# Side-chain requirements for a nanobody against a Xanthomonadales cupin

The site considered here, on a cupin domain-containing protein from Xanthomonadales, mixes hydrophobic side chains with charged groups and exposed backbone. A binder must cover the nonpolar surface without crowding it, while compensating the polar groups for the water they lose.

Target sequence: MAFEGDASEAFAEVAPYRDGAVYVSYYSGSSEWERHPNGDEVVMVLEGTTTVILLGNAGEERFSLVEQELIVIPKGVWHRFEGSDRLKVMTITPQPTEHSLDTPTT

Starting nanobody sequence: QLQLVESGGGLVQAGGSMRLSCAASGFTFIASMGWHRQAPGKQRELVAKINKGRGSYDDSVKGRFTISRDNTKNTVYLQMNSLKVEDTAVYYCAALEFQWETSETYWGQGTQVTVSS

Structure prediction before any mutation:
Amino acid sequence: MAFEGDASEAFAEVAPYRDGAVYVSYYSGSSEWERHPNGDEVVMVLEGTTTVILLGNAGEERFSLVEQELIVIPKGVWHRFEGSDRLKVMTITPQPTEHSLDTPTT
Amino acid sequence: QLQLVESGGGLVQAGGSMRLSCAASGFTFIASMGWHRQAPGKQRELVAKINKGRGSYDDSVKGRFTISRDNTKNTVYLQMNSLKVEDTAVYYCAALEFQWETSETYWGQGTQVTVSS
Repeated sequence: MAFEGDASEAFAEVAPYRDGAVYVSYYSGSSEWERHPNGDEVVMVLEGTTTVILLGNAGEERFSLVEQELIVIPKGVWHRFEGSDRLKVMTITPQPTEHSLDTPTT
Repeated sequence: QLQLVESGGGLVQAGGSMRLSCAASGFTFIASMGWHRQAPGKQRELVAKINKGRGSYDDSVKGRFTISRDNTKNTVYLQMNSLKVEDTAVYYCAALEFQWETSETYWGQGTQVTVSS
């Protein structure tokens, strides 16, 4: 395998869209923290389940998503996916993306 | 026909810079793209990869190499600065083709980078 790593980081780019792209993935597991300083991100669950964790000033806010549910993640908000279970997901993601291995400070 | 074509390799003096390019054609969906290298007598090793705007790097090249991707051309670039003799290797482009149930890595033919002291 040429690209070893967490399957949660293997998002396929479907098409360019504005300053980012439409992405899809199919995985189980959890992601690193991310944020998108240039715009909101749409995350739509096509199959499976996940929990989206948003990091606000007052701490973590958790949103469980199942098939046919979506969330709009506000510009600049640190977020991660936790406990994804056979998740097929589509995102509309503005770039650039910032990443953090550790829980970031807001 | 799925194809990855590298370009930009050659001879450069230590301390110099070089930019590699890799154009992908025939792919429907590409998840990750990146660069591996293989020096004589050594195993092929990951240098850098990029997925969904996130670049990651082998420790030996951090701060010196930058990976980027042009989505409109399905092309990945490796900007190599402050080159060292130990960076001498054949550099291979790689792409992870995404299919919902499976994925498969495709490789280019490689481009030689030689750093002279």

All structures and binding changes are computed predictions, not laboratory measurements. Numbering is sequential along each chain, with no antibody scheme, and CDR1 to CDR3 are the nanobody's binding loops. Edits always refer to the binder and are made on the best design so far, initially the starting sequence.

## 1. A31G/E101M

Binder A31 in CDR1 rests against target A10 and A12, while E101 in CDR3 forms a salt bridge with target K88. Within the binder, the A31G/E101M change greatly decreases predicted affinity. No reliable pose emerges. Losing either the methyl group or the charge pair could be responsible.

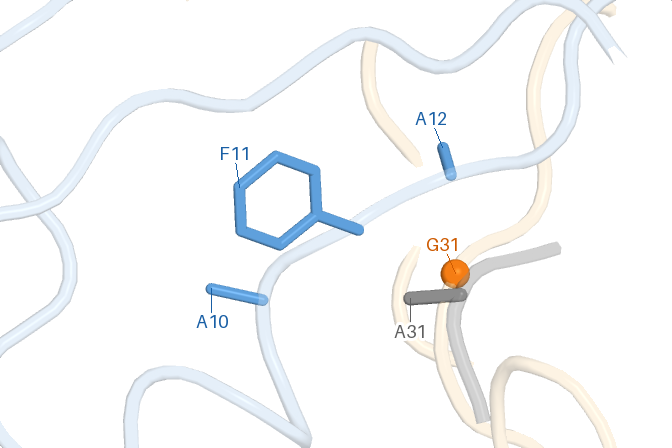
A31G beside target A10, F11 and A12, with the old side chain gray, the new residue orange and the target blue. Only one of the repeated predictions is pictured each time, with dashes for its possible hydrogen bonds; the discussion ignores those that don't recur across predictions.

## 2. N51G/E104K

Binder N51 in CDR2 lies along target E9 to F11 and hydrogen-bonds to the F11 backbone; binder E104 has no lasting contact. Of the two, the starting design and the N51G/E104K variant, neither is predicted to bind better. G51 only grazes target S8 and E9, but new contacts elsewhere with target E9 and M1 may compensate. Neither edit is kept.

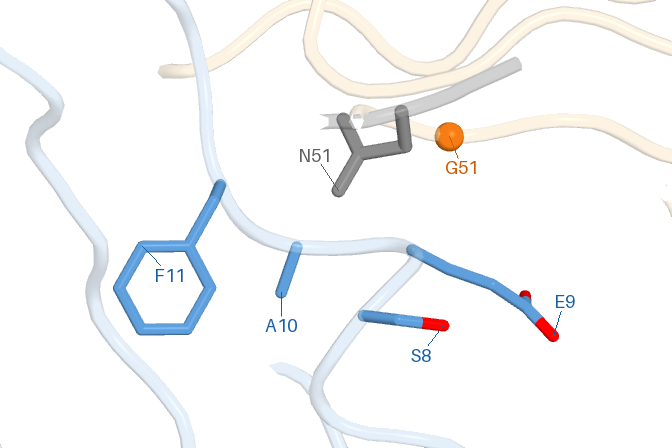
N51G beside target S8, E9, A10 and F11.

## 3. K52T/R54S

In CDR2, K52 lies against target F11 and Y23, pairs with E41 and hydrogen-bonds to T91 and T93. Binder R54 pairs with target E9 and E32. The K52T/R54S variant is expected to lose much of its affinity. Its placement is uncertain, plausibly because short, neutral side chains cannot replace these salt bridges.

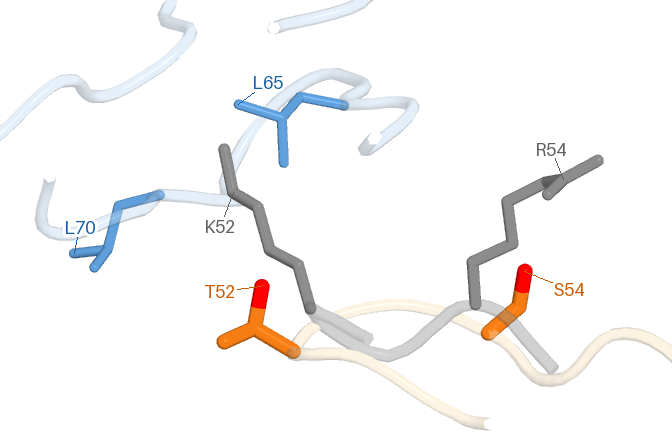
K52T/R54S near target L65 and L70, with the old binder overlaid on the new pose.

## 4. I30L

Binder I30 only brushes target F11, A12 and E13. The I30L form is predicted to grip the target about as tightly. Leucine makes the same glancing contacts, suggesting that branching matters little here, and the edit is not kept.

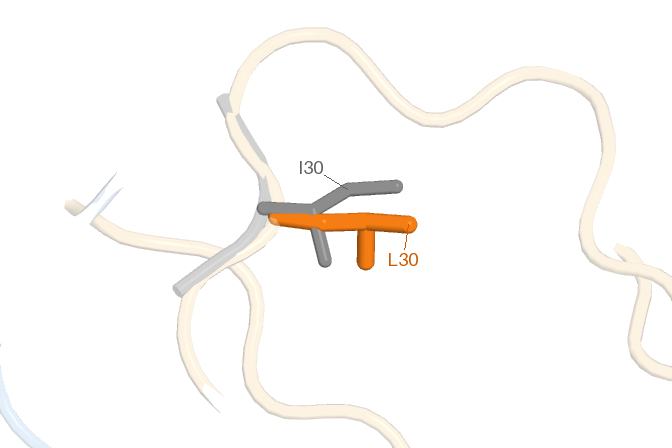
I30L, with no target residue close enough to draw.

## 5. N51Y/K52A

Binder N51 bonds to the backbone of target F11, and its neighbor K52 reaches target Y23 and E41. The computed verdict on N51Y/K52A is strongly detrimental. No dependable complex results. Added bulk at 51 and lost contacts at 52 are both possible causes.

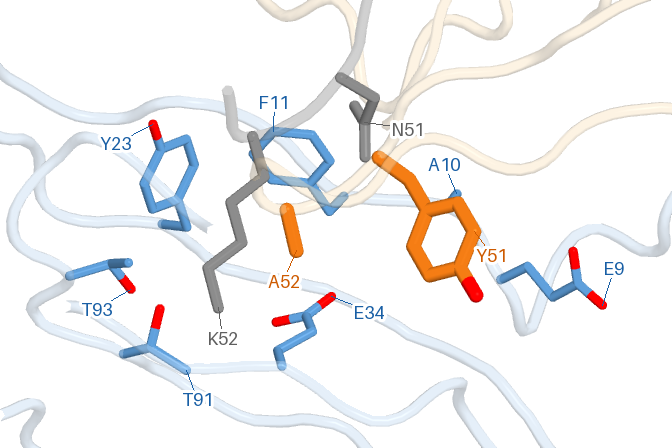
N51Y/K52A among target residues including E9, F11, Y23 and T93.

## 6. L96M/T105L

In CDR3, L96 sits against target F3, and T105 skims target M1 and A2. The L96M/T105L change decreases the binder's predicted affinity. Neither new residue keeps a steady contact, so lost packing against target F3 is a likely, though unisolated, cause.

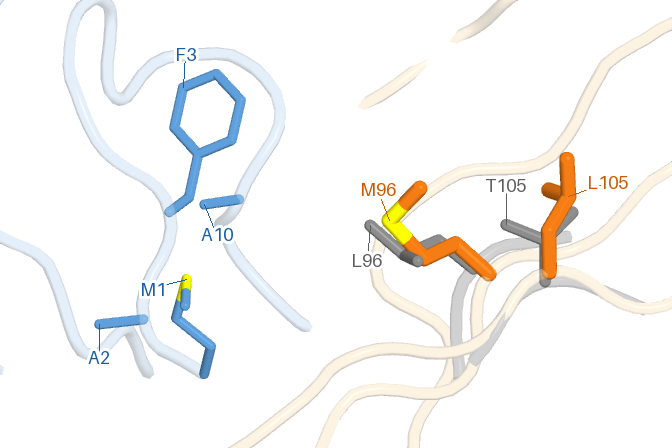
L96M/T105L with target M1, A2, F3 and A10.

## 7. I30N/N51R/E101W

Binder I30 is peripheral, N51 bonds to target backbone, and E101 pairs with target K88. Between the starting design and I30N/N51R/E101W, the better predicted binder is the starting design, by far. The variant cannot be placed reliably, so contacts do not reveal which edit is responsible.

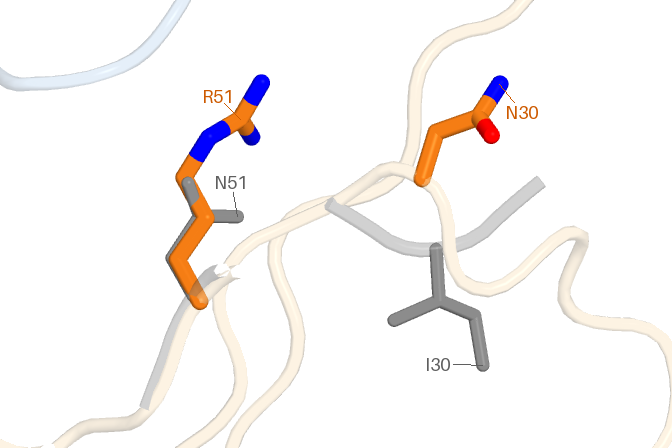
I30N/N51R, with the old binder overlaid on the new pose and no target residue close enough to draw.

## 8. A94I/F98L

Binder A94 touches target F3, while the ring of binder F98 covers target strand residues A12, V24, S25 and Y26. The A94I/F98L variant is expected to lose affinity. Its pose is uncertain; isoleucine may crowd its surroundings, or leucine may cover the strands less well.

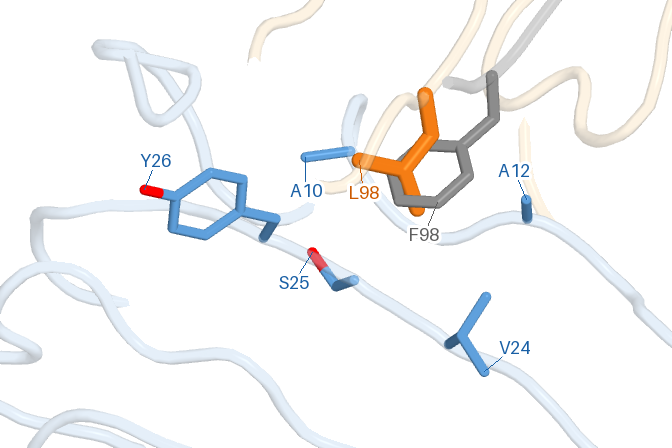
F98L with target A10, A12, V24, S25 and Y26.

## 9. K52V

This edit changes only binder K52, with its packing against target F11 and Y23 and its salt bridge to E41. The K52V form is predicted to grip far less tightly. No convincing pose remains. Valine, short and branched near the backbone, probably gives up lysine's interactions without supplying alternatives.

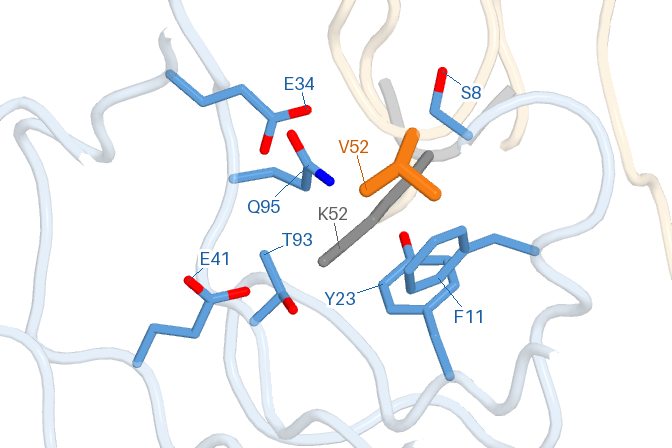
K52V among target residues including F11, Y23, E41 and T93.

## 10. F29L/K52W/T102G

Binder F29 touches target V14, K52 reaches target Y23 and E41, and binder T102 has no stable partner. The computed verdict on F29L/K52W/T102G is beneficial, making this the best design so far.

The pose shifts. W52 lies against target A12, E13 and Y23 and hydrogen-bonds to the F11 backbone, while L29 touches target A12 and V14. G102 grazes target M1 and Y26, and binder K49 gains a salt bridge to target D6. The new arrangement apparently makes lysine at 52 dispensable, although no single edit can be credited.

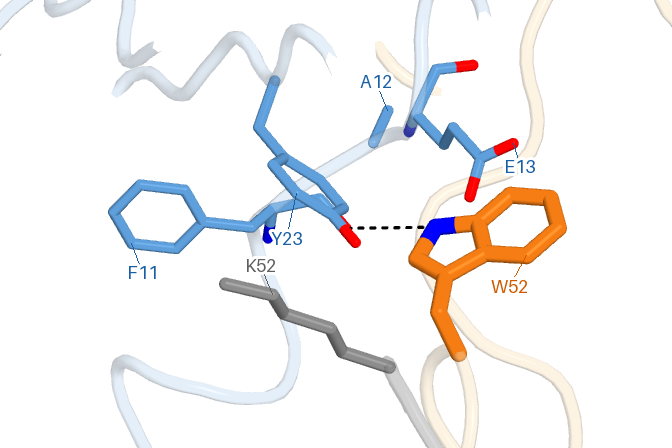
K52W with target F11, A12, E13 and Y23, the old binder overlaid on the new pose.

## 11. L29F

Binder L29, against target A12 and V14, returns to phenylalanine while W52 and G102 stay. Within this binder, L29F sharply decreases predicted affinity. The pose becomes unreliable. Since the starting design accommodates F29, the larger ring may conflict specifically with the arrangement adopted around W52.

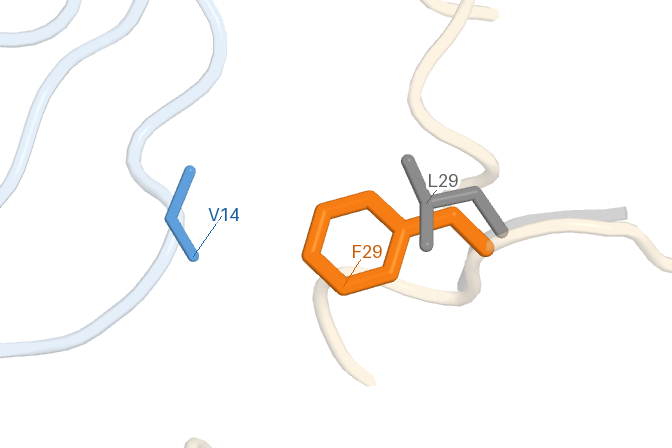
L29F near target V14, with the old binder overlaid on the new pose.

## 12. L29F/W52N

The same edit at 29 now accompanies replacement of binder W52, which contacts target F11 to E13 and Y23. Of the two, design 10 and the L29F/W52N variant, the better predicted binder is the variant, which is carried forward.

F29 touches target V14, and N52 rests against target Y23. Binder S32 gains a backbone hydrogen bond to target E9, and binder N51 gains bonds to the backbone of target E9 and F11. Only position 52 differs from design 11, so asparagine is favored over tryptophan alongside F29, perhaps because its smaller size lets the loops settle against the target backbone.

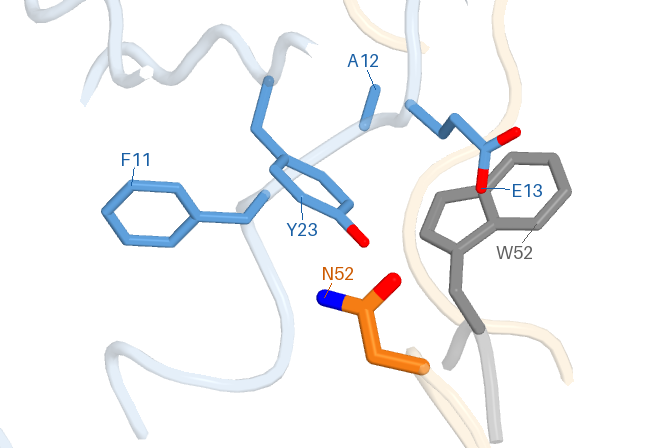
W52N with target F11, A12, E13 and Y23.

## 13. R54T/F98T

Binder R54 now pairs with target E32 and hydrogen-bonds to H99, while binder F98 covers target A12, V24 and S25. The R54T/F98T variant is expected to lose affinity heavily. It has no trustworthy pose, plausibly because threonine supplies neither arginine's charge nor phenylalanine's broad face.

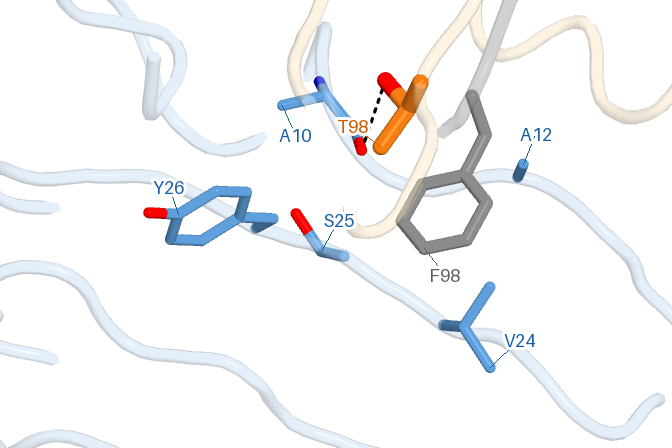
F98T with target A10, A12, V24, S25 and Y26.

## 14. A31F/R54N

Binder A31 fits against target A10 and A12, and binder R54 engages target E32 and H99. The A31F/R54N form is predicted to hold the target much less tightly. Its placement is unresolved. The ring may not fit where a methyl group does, and asparagine cannot form a salt bridge.

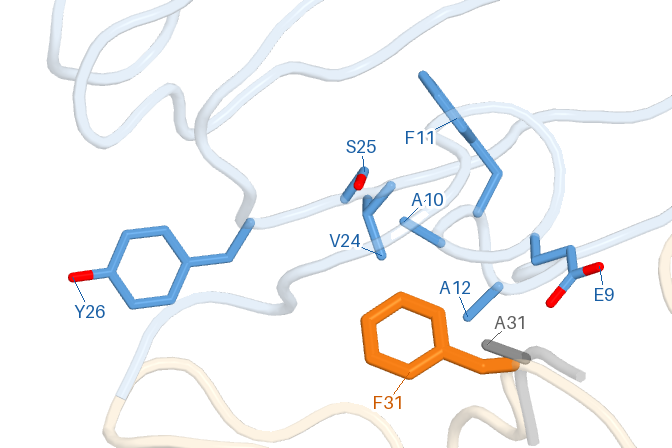
A31F among target residues including A10, A12 and V24.

## 15. L96V/F98V/W100F

In CDR3, L96 meets target F3, F98 covers the target strands, and W100 lies against target V24, L46 and K88. For L96V/F98V/W100F, the computed verdict is strongly detrimental. No reliable complex forms, possibly because shrinking all these side chains leaves the hydrophobic surface poorly covered.

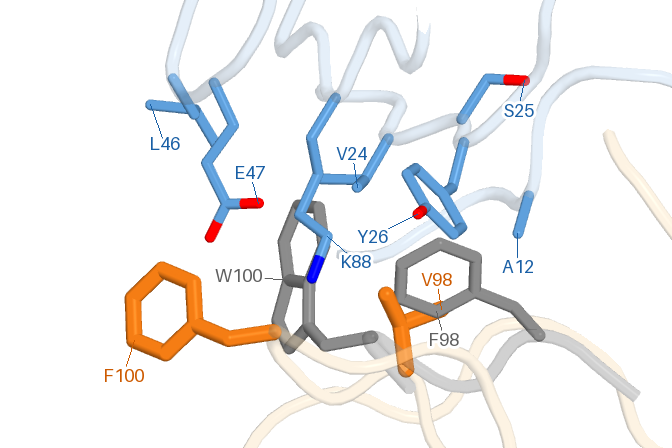
F98V/W100F among target residues including A12, V24, L46 and K88.

## 16. R54G/W100Y

Binder R54 pairs with target E32, and binder W100 spans target V24, L46 and K88. The R54G/W100Y change greatly decreases predicted affinity. With the pose in doubt, the missing charge, a more flexible loop and the smaller ring all remain candidate causes.

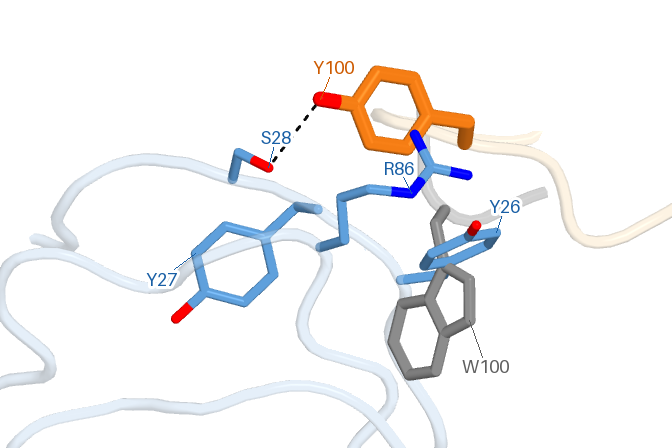
W100Y near target Y26, Y27, S28 and R86, with the old binder overlaid on the new pose.

## 17. F98I

Only binder F98, over target A12, V24 and S25, is changed. Between design 12 and the F98I variant, the better predicted binder is design 12, by a wide margin. I98 touches target A10, A12 and S25 but no longer packs against V24. Hydrophobicity alone seems insufficient; a flat ring probably fits these strands better than a branched chain.

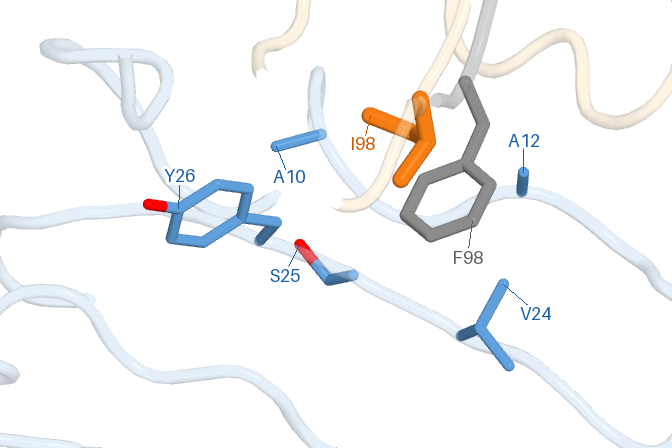
F98I with target A10, A12, V24, S25 and Y26.

## 18. S56K

Binder S56 in CDR2 makes no persistent contact with the target. The S56K variant is expected to gain affinity and becomes the best design so far. K56 forms salt bridges with target D6 and E32 and a hydrogen bond with target S8. Lysine's length and positive charge likely engage an acidic patch beyond serine's reach.

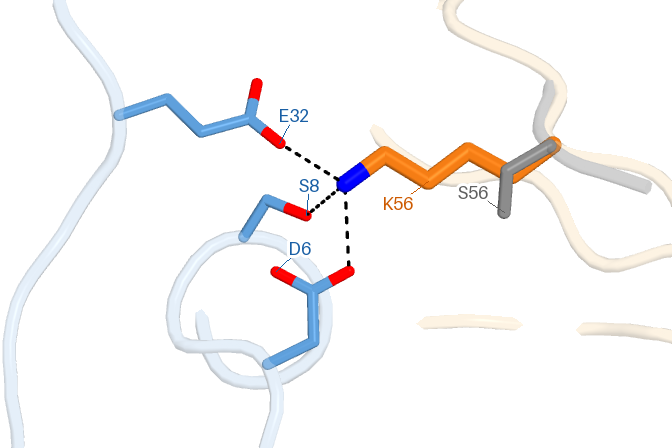
S56K with target D6, S8 and E32.

## 19. N51Y/L96V

Binder N51 hydrogen-bonds to the backbone of target S8, E9 and F11, and binder L96 touches target F3. The N51Y/L96V form is predicted to grip far less tightly. Y51 leans on target S8 and E9 without those bonds, and V96 has no steady contact. Binder S32 also loses target E9, and binder K49 its bridge to target D6. Disrupted polar contacts and reduced packing may both contribute.

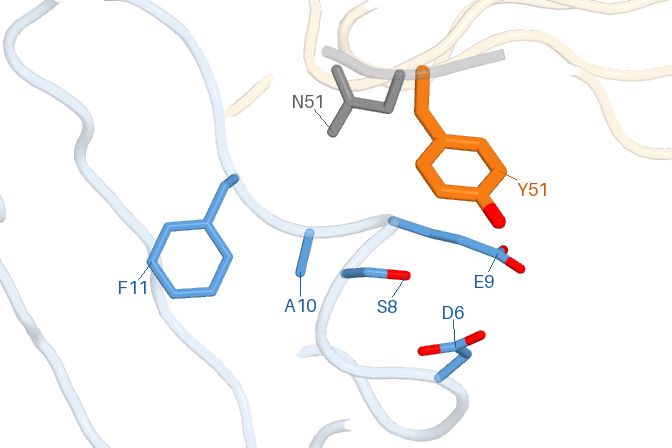
N51Y with target D6, S8, E9, A10 and F11.

## The best design and what the target favors

Design 18 ranks highest and is predicted to bind far better than the start, with a confidently modeled interface. Its net edits are K52N/S56K/T102G.

Final sequence: QLQLVESGGGLVQAGGSMRLSCAASGFTFIASMGWHRQAPGKQRELVAKINNGRGKYDDSVKGRFTISRDNTKNTVYLQMNSLKVEDTAVYYCAALEFQWEGSETYWGQGTQVTVSS

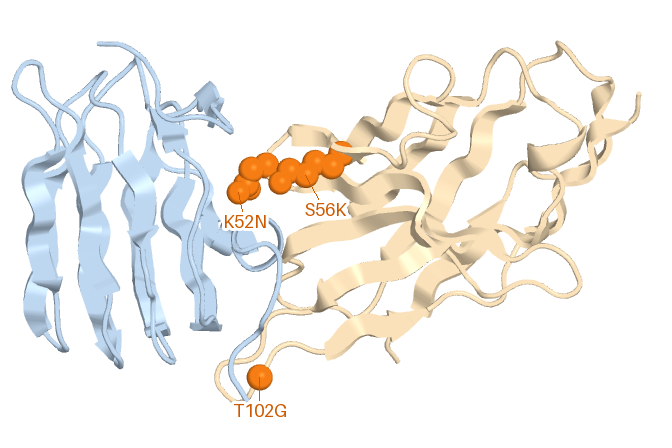
The final complex, with the target pale blue, the binder pale orange and side chains that differ from the start as orange spheres.

The predictions favor hydrophobic coverage from CDR3. The clearest case is phenylalanine at 98, over target A12, V24 and S25. Tryptophan at 100, against target V24, L46 and K88, and leucine at 96, against target F3, also appear preferred, though only combined edits test them.

From CDR2, the predictions favor positive side chains at 49, 54 and 56, facing target D6, E9 and E32. Binder N51 and S32 hydrogen-bond to the target backbone, while the small binder A31 fits against target A10 and A12. Positions 29 and 52 are best chosen together, with F29 on target V14 and N52 on target Y23 ranking highest. The contribution of binder G102 is never isolated.

The predictions argue most directly against isoleucine at 98, valine at 52 in the starting design, and pairing F29 with W52. Less directly, they disfavor bulky residues at 31 or 51, removing the charge at 54, and shrinking the hydrophobic side chains of CDR3.